# A helical minibinder against a C_GCAxxG_C_C family protein

The surface covered by the binder lay near the amino terminus of its target, a C_GCAxxG_C_C family protein. Helices and adjoining loops there presented a hydrophobic patch bordered by polar and acidic side chains. All structures and outcomes described here were predicted by computer, not measured.

Target sequence: MNKVESAVFSFNNGFNCCQSVLLAYCQEFSLDSQVASRLSTGFGGGMGRMAGVCGAVTGAFMVLGLKYGNMRAEDNEPKQKTRELVRKFAEKFKARNDSIACKDILGYDISTPQGLKTAREEALFSKLCPKFVQDAAEILEEMLRD

Starting sequence of the 93-residue binder: GKKKISDDDKGYDLKELKQAIFVLYIFLLANGNGEEAEAIEKKYGKTNKVKAIKDLVKLMVKNKVDEKKVENLVKFLRKNFSDKAVKIVEDTL

Structure prediction before any mutation:
């Protein structure tokens, strides 16, 4: 089972997009799965259902931090590298999905009662969000091969 | 190493068993059984992966996890894991 299948499995079992991407990488980076799940809970629905940045994207940013982030405040090279990789990830995700924003890639603003109702009625979370989770994990696998 | 792998794990792909444990753990966490699942993983996850898998499946049965969800889990396992690894799960259900 690869990281992409692992992430989509978690999403299909009820975890949000951010939890799903992050959980797929827990074993590789020795991150406790319950800590990862709790840490990433608030990033669903484009962060607290504000329809902001997609949870699959913020989950990927966390994974990039796990591999490349600085452990000490004075280590500027890892900070700069991680910021560059975050921007590169975002550009690759936009190339597939036109945006990193939840409301744009779903086509409805789920932070409003009407947008959320429509997204649920059309089953957009089950129809579209697995693709975003898949795309995020695929892009991560490409970028982490270094 | 210092930790010995159980005779039960001999003849299996240990990386595959580790991945199966992860899938079962995530499934149980999603169904509200994370604390007990974590205890099983901590106790056996490194030294007796077959035992860990069996105990995680028994936990699913004990807690009466929805049969449709278990059926979907088994379909996922059959798609992604060897018949030998899946048999551990199926024989324990």
């Amino acid at each position: 089972m690869n990281k992409v299948e692992s992430a989509v499995f978690s999403f299909n079992n009820g975890f949000n997009c951010c939890q799903s991407v992050l959980l797929a990488y827990c074993q590789e980076f020795s991150l406790d799965s319950q800590v990862a799940s709790r840490l990433s809970t608030g990033f669903g629905g484009g962060m607290g259902r504000m329809a902001g940045v997609c949870g699959a994207v913020t989950g990927a940013f966390m994974v990039l931090g796990l591999k490349y982030g600085n452990m000490r405040a004075e280590d500027n090279e890892p900070k700069q590298k991680t910021r560059e990789l975050v921007r590169k990830f975002a550009e690759k995700f936009k190339a597939r999905n036109d945006s990193i924003a939840c409301k744009d890639i779903l086509g409805y603003d789920i932070s409003t009662p009407q947008g959320l109702k429509t997204a649920r009625e059309e089953a957009l979370f089950s129809k579209l969000c697995p693709k975003f989770v898949q795309d995020a994990a695929e892009i991560l696998e490409e970028m982490l091969r270094d | 190493g210092k930790k010995k792998i159980s005779d039960d794990d001999k003849g299996y792909d240990l990386k595959e068993l580790k991945q199966a444990i992860f899938v079962l753990y995530i499934f149980l966490l999603a169904n509200g059984n994370g604390e007990e699942a974590e205890a099983i993983e901590k106790k056996y996850g490194k030294t007796n992966k077959v035992k860990a898998i069996k105990d995680l499946v028994k936990l699913m049965v004990k807690n009466k996890v929805d049969e449709k969800k278990v059926e979907n889990l088994v379909k996922f396992l059959r798609k992604n894991f060897s018949d030998k690894a899946v048999k551990i799960v199926e024989d324990t259900l």

The binder's first helix supplied most of the starting interface, laying Val23, Ile26 and Phe27 against target Phe9, and Leu29 and Ala30 against target Phe15. Its fourth helix and the following loop helped cover target Phe9 and Met1. Each step was made on the running best, initially the starting design, and compared with it.

## Step 1. K18Q+Q19V+I26Y

Carrying K18Q+Q19V+I26Y, the modelled complex appeared far less stable than the running best. In the binder's first helix, Lys18 had grazed target Gln27, Gln19 had hydrogen-bonded to the backbone of target Met1, and Ile26 had nestled against target Phe9, Ser10 and Leu23. Valine cannot form that hydrogen bond, and tyrosine may have been too bulky, but the variant could not be placed reliably enough to confirm either explanation.

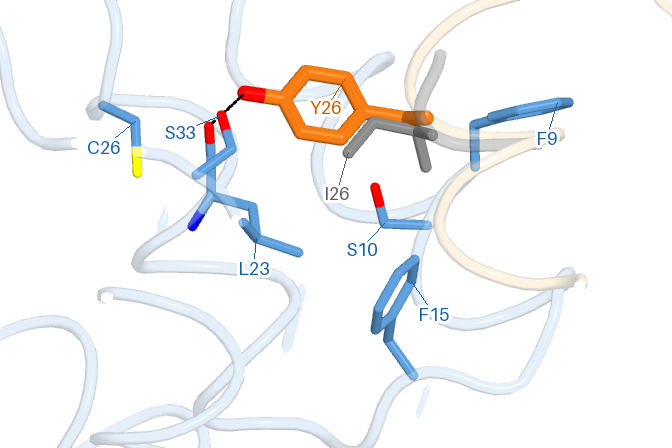
I26Y near target Phe9, Ser10, Phe15 and Leu23, with the old side chain gray, the new one orange and target residues blue. The close-ups each come from a single predicted structure, whose polar contacts are dashed; only those that persist from model to model count as bonds in the text.

## Step 2. F81I

Once F81I was made, the predicted interaction was undermined. Phe81, in a binder loop, had rested on target Met1, whereas the variant had no dependable binding geometry. Aromatic rings pair well with methionine's polarizable sulfur, and the smaller, branched isoleucine probably offered a poorer surface despite being hydrophobic.

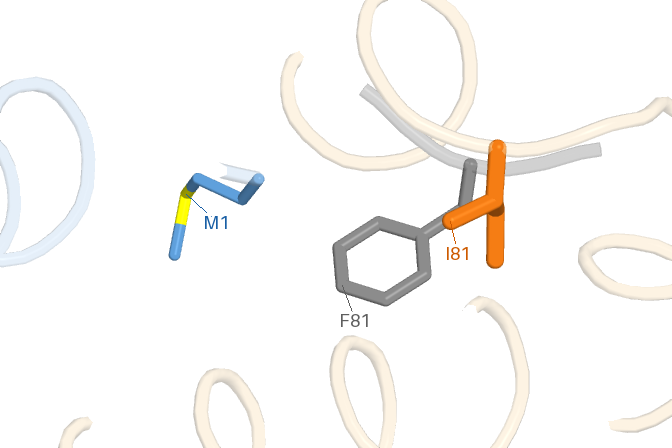
F81I beside target Met1.

## Step 3. I26N+L29N+F81S

When the binder underwent I26N+L29N+F81S, its complex was expected to form far less readily. Binder Ile26 had covered the patch around target Phe9, Leu29 had met target Phe15 and Gln34, and Phe81 had covered target Met1. No trustworthy arrangement emerged for the variant. Polar side chains are costly to bury against nonpolar ones, which plausibly explained the combined loss.

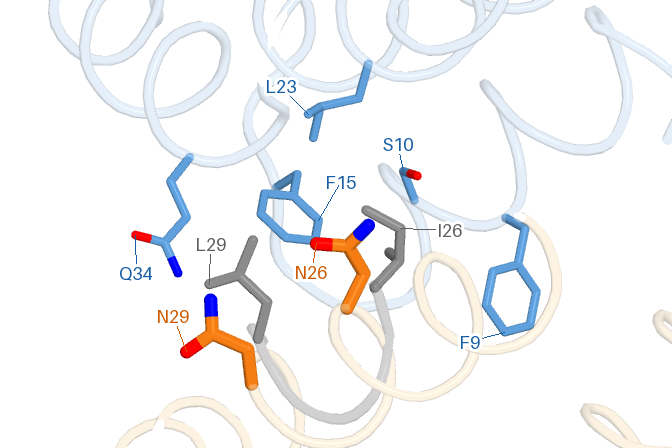
I26N and L29N with target Phe9, Ser10, Phe15, Leu23 and Gln34.

## Step 4. Q19I

In essence, Q19I pushed predicted binding sharply downward. This lone mutation in the binder's first helix removed the amide that had bonded to the backbone of target Met1. The isoleucine's contacts remained uncertain, but the result suggested that this position needed a polar group.

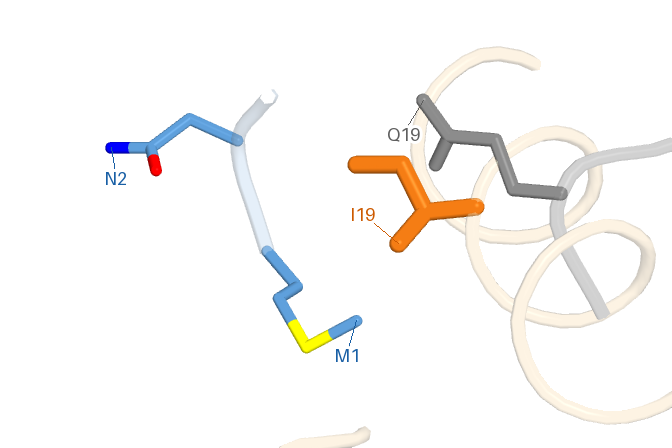
Q19I beside target Met1 and Asn2.

## Step 5. I26F+L29A

With I26F+L29A, the computed complex looked much less stable than the running best, and its geometry was unresolved. Both binder positions stayed nonpolar, pointing to shape as the difficulty. Phenylalanine may have crowded the space by target Phe9 and Leu23, while alanine may have fallen short of target Phe15 and Gln34.

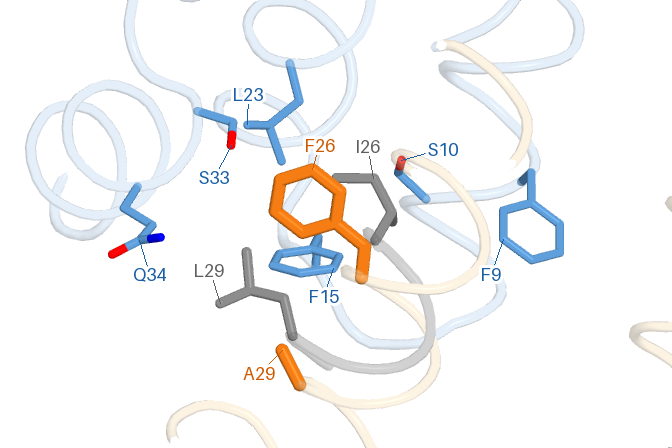
I26F and L29A among target Phe9, Phe15, Leu23 and Gln34.

## Step 6. Y25S+E35W+L73Y

After Y25S+E35W+L73Y was introduced, the modelled interaction weakened. On separate binder helices, Tyr25 had leaned on target Ser33, Glu35 had brushed target Gln34, and Leu73 had pressed against target Phe9. The new contacts could not be established. Losing the ring at position 25 or forcing a larger, hydroxyl-bearing one against target Phe9 could each have hurt, and the tryptophan's share was unknown.

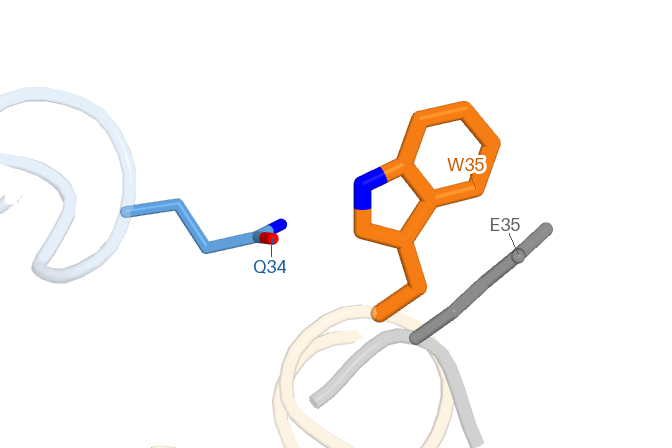
E35W beside target Gln34.

## Step 7. I26A+E38G

When the binder took on I26A+E38G, the complex was predicted to form much less readily, with no well-defined docking. Alanine removed most of the side chain that had met target Phe9, Ser10 and Leu23. In the binder's second helix, Glu38 had bonded to target Gln34 while lying near the similarly charged target Asp32. Any relief from that repulsion was presumably outweighed by lost contacts or by glycine's tendency to loosen helices.

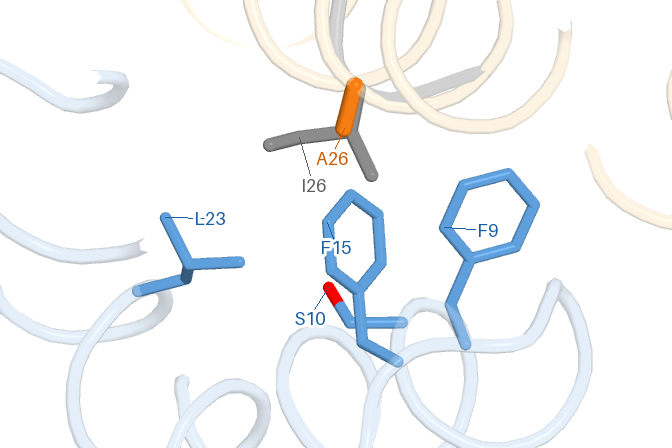
I26A, laid onto the earlier design's pose, with target Phe9, Ser10, Phe15 and Leu23.

## Step 8. Q19V+F22N+A30R

Overall, Q19V+F22N+A30R drove computed binding steeply downward. Along the binder's first helix, Gln19 had bonded to target Met1, Phe22 had lain against target Gln27, and Ala30 had sat against target Phe15. Valine again removed the polar group, asparagine offered less surface, and arginine put a long, charged chain where a methyl had fitted. Without a reliable structure, these possible causes could not be separated. The starting design remained the running best.

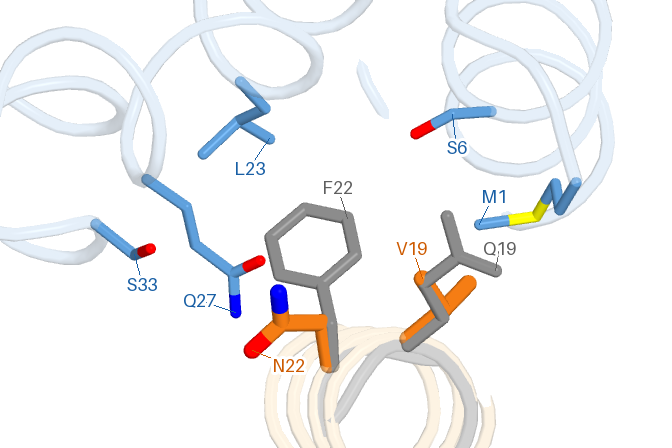
F22N and Q19V, laid onto the earlier design's pose, with target Met1, Leu23 and Gln27.

## Step 9. V23H

Carrying V23H, the modelled complex appeared more stable than the running best. Histidine in the binder's first helix kept valine's contacts with target Met1 and Phe9 and added a hydrogen bond to target Ser6. A ring able both to pack and to bond probably suited this mixed surface.

Nearby, binder Gln19 switched its hydrogen bond from target Met1 to Gln27, binder Phe22 shifted from target Gln27 to Leu23, and binder Tyr25 left target Ser33. V23H was carried forward.

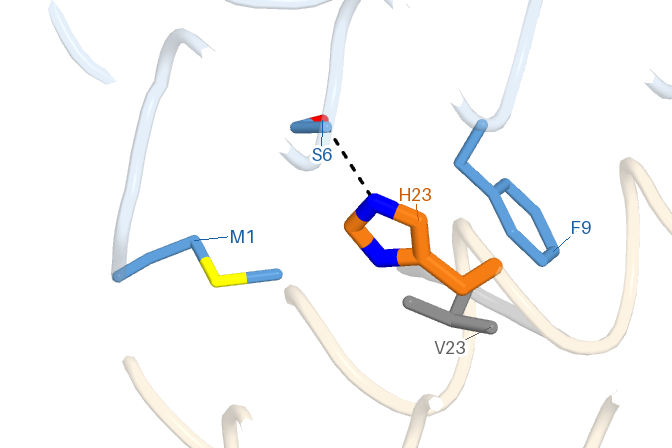
V23H with target Met1, Ser6 and Phe9.

## Step 10. F27G+E38K

Once F27G+E38K was made, the predicted interaction stayed about as strong as in the running best. Binder Phe27 by now only skimmed target Phe9 and Asn13, as did the glycine. At binder position 38, lysine traded a hydrogen bond with target Gln34 for a salt bridge with target Asp32. The charge pairing may have offset glycine's cost to the first helix, or both effects may have been small. Neither mutation was kept.

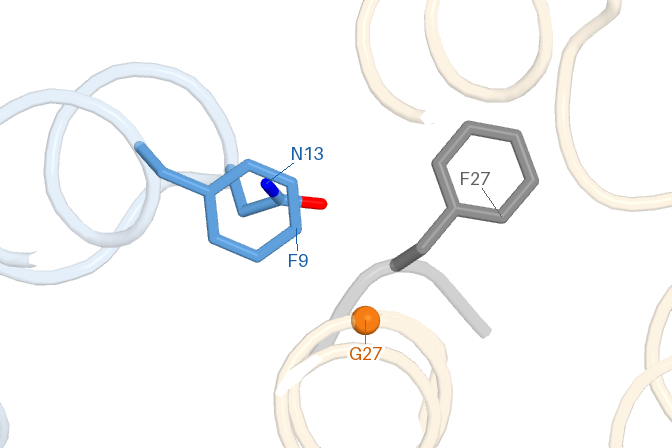
F27G near target Phe9 and Asn13.

## Step 11. N80Q

When the binder underwent N80Q, its complex was expected to form less readily. Asn80, in its fourth helix, had touched target Met1 and hydrogen-bonded to target Glu5. Glutamine kept that bond and reached the backbone of target Asn2, but gave up the methionine contact. The shorter side chain seemed the better fit, and it stayed.

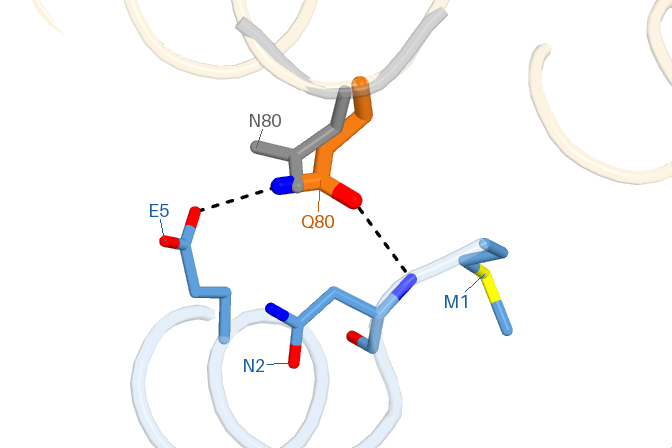
N80Q with target Met1, Asn2 and Glu5.

## Step 12. K42Q+L73F+F76V

Taken together, K42Q+L73F+F76V sent predicted binding far downward and left the binder's placement uncertain. Binder Lys42 had made no lasting target contact, so the likelier causes lay in the fourth helix, where Leu73 had met target Phe9 and Phe76 had spanned target Met1, Glu5 and Phe9. Enlarging one side chain while shrinking the other may have spoiled their joint fit.

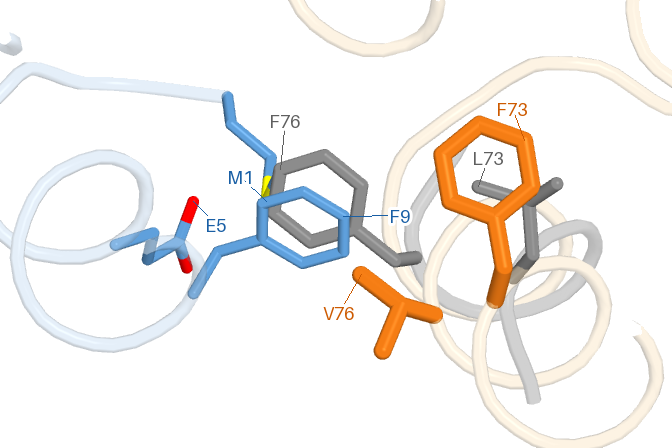
F76V and L73F with target Met1, Glu5 and Phe9.

## Step 13. Q19D+Y25K

With Q19D+Y25K, the computed complex looked more stable than the running best. Binder Asp19 preserved the contact with target Met1 and the hydrogen bond to target Gln27. Binder Lys25 bonded to target Ser33, whereas the tyrosine had only grazed target Gln34. Binder Phe22 also moved from target Leu23 and Ser33 onto Cys26 and Gln27, and binder His23 settled against target Ser6. Better polar pairing along the first helix was a plausible cause, though neither mutation was tested alone. Both were carried forward.

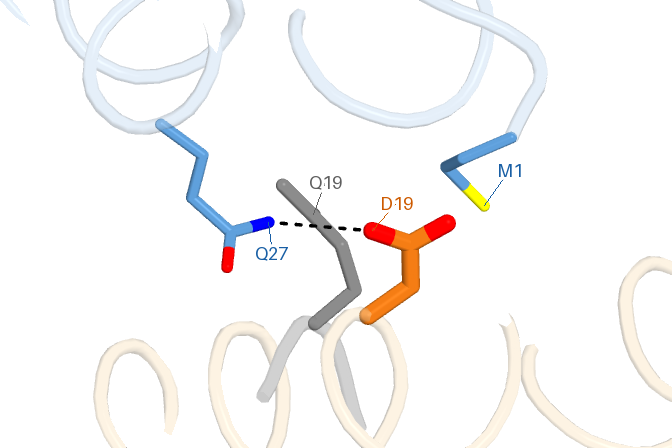
Q19D with target Met1 and Gln27.

## Step 14. F22H

After F22H was introduced, the modelled interaction was essentially preserved. Binder Phe22 had lain against target Cys26 and Gln27; histidine kept the latter contact and bonded to the backbone of target Leu23. Binder Lys18 gained contact with target Gln27, while binder Ile26 lost contact with target Leu23. Gains and losses apparently balanced, and the running best was unchanged.

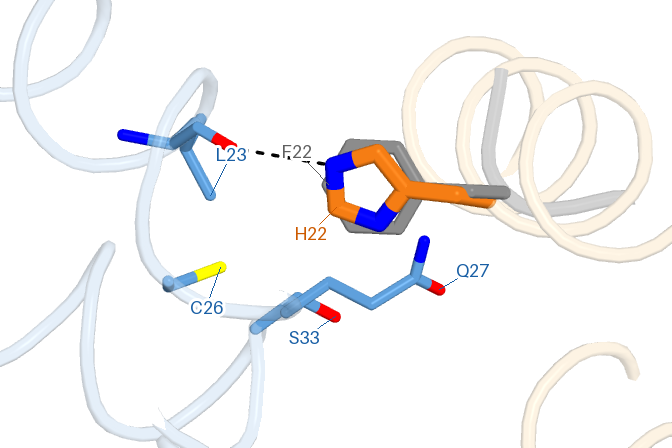
F22H among target Leu23, Cys26, Gln27 and Ser33.

## Step 15. L29F+N80F

When the binder took on L29F+N80F, the complex was predicted to form less readily. Binder Phe29 extended leucine's contact with target Phe15 to Ser33 and Gln34. Binder Phe80 still touched target Met1 and Glu5 but lacked asparagine's hydrogen bond. Target Glu5 also lost its packing with binder Phe76 and Lys79 and its salt bridge to the latter. Bulk at position 80 may thus have disturbed the fourth helix's contacts, and the pair was set aside.

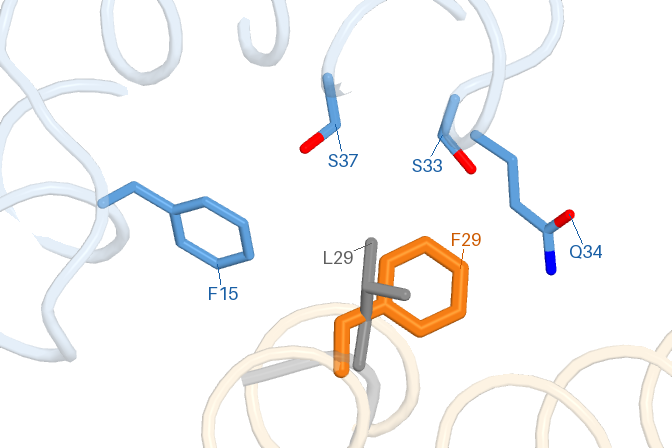
L29F with target Phe15, Ser33, Gln34 and Ser37.

## Step 16. F22H+N33L+E38Q

In essence, F22H+N33L+E38Q pushed predicted binding upward. Binder His22 repeated the exchange of contacts that had been neutral alone, suggesting that the gain involved the second helix. There, binder Gln38 replaced a like-charge approach to target Asp32 with a hydrogen bond. Binder position 33 had no persistent target contact as asparagine or leucine. Relief of repulsion was the simplest explanation, although an indirect effect of the leucine remained possible. All three mutations were carried forward.

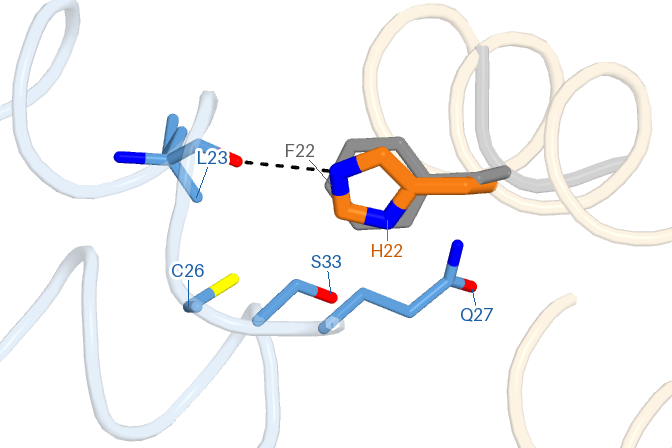
F22H beside target Leu23, Cys26, Gln27 and Ser33.

## Step 17. K25Q+I26W+E35L

Carrying K25Q+I26W+E35L, the modelled complex appeared far less stable than the running best. Binder positions 25 and 35 lost only glancing contacts. Binder Ile26, however, had covered target Phe9 and Phe15, and tryptophan turned instead to target Leu23 and Ser33, bonding to the serine. Binder Asp19 left target Met1, and binder Leu29 left target Gln34. New hydrogen bonds seemingly could not repay the lost packing, and the mutations were dropped.

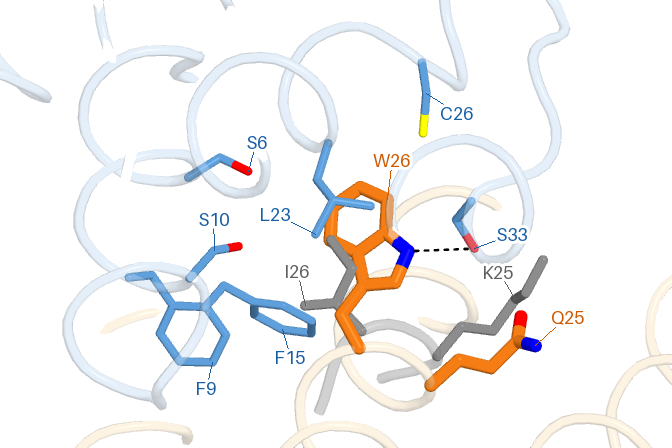
I26W and K25Q with target Phe9, Phe15, Leu23 and Ser33.

## Step 18. K18M+I26Y

Once K18M+I26Y was made, the predicted interaction was severely undermined. Binder Met18 scarcely reached target Gln27, on which lysine had rested. Binder Tyr26 abandoned target Phe9 and Phe15 for Leu23 and Ser33 and bonded to the leucine's backbone, while binder His22 switched from that backbone to target Gln27. As with tryptophan, the ring probably could not occupy isoleucine's place. Neither mutation was kept.

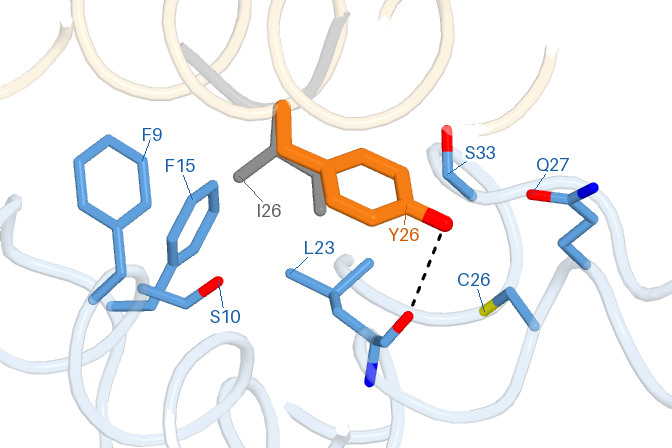
I26Y among target Phe9, Phe15, Leu23, Gln27 and Ser33.

## The final design and the target's preferences

The best design overall came from step 16. It carried Q19D+F22H+V23H+Y25K+N33L+E38Q, had a confidently modelled interface, and was predicted to bind far better than the start.

Final sequence: GKKKISDDDKGYDLKELKDAIHHLKIFLLANGLGEEAQAIEKKYGKTNKVKAIKDLVKLMVKNKVDEKKVENLVKFLRKNFSDKAVKIVEDTL

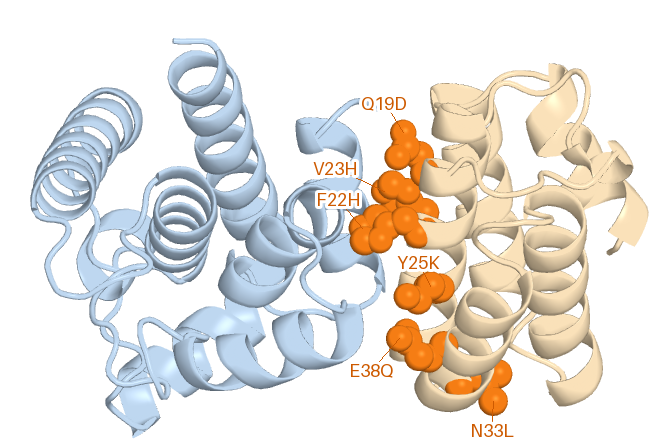
The whole final complex, with the target pale blue, the binder pale orange and side chains that differ from the start as orange spheres.

The predictions favored a closely fitted hydrophobic center. Binder Ile26, Leu29 and Ala30 covered the patch formed by target Phe9 and Phe15, while binder Leu73, Phe76 and Phe81 enclosed target Phe9 and Met1. Position 81 fared better with an aromatic ring, and position 26 appeared to need a medium-sized aliphatic side chain. Every replacement of that isoleucine accompanied a large predicted loss, although always alongside other mutations.

Around this center, the predictions favored matched polar groups on the binder: histidine at 23 for target Ser6, a hydrogen-bonding residue at 19 for target Gln27, and a compact asparagine at 80 beside the salt bridge from Lys79 to target Glu5. Lysine at 25 and a neutral amide at 38 had support only in combination, and position 22 accepted phenylalanine or histidine. The predictions argued against branched hydrophobic residues at 19, larger residues at 80, and aromatic, polar or very small residues at 26, and more tentatively against a negative charge facing target Asp32.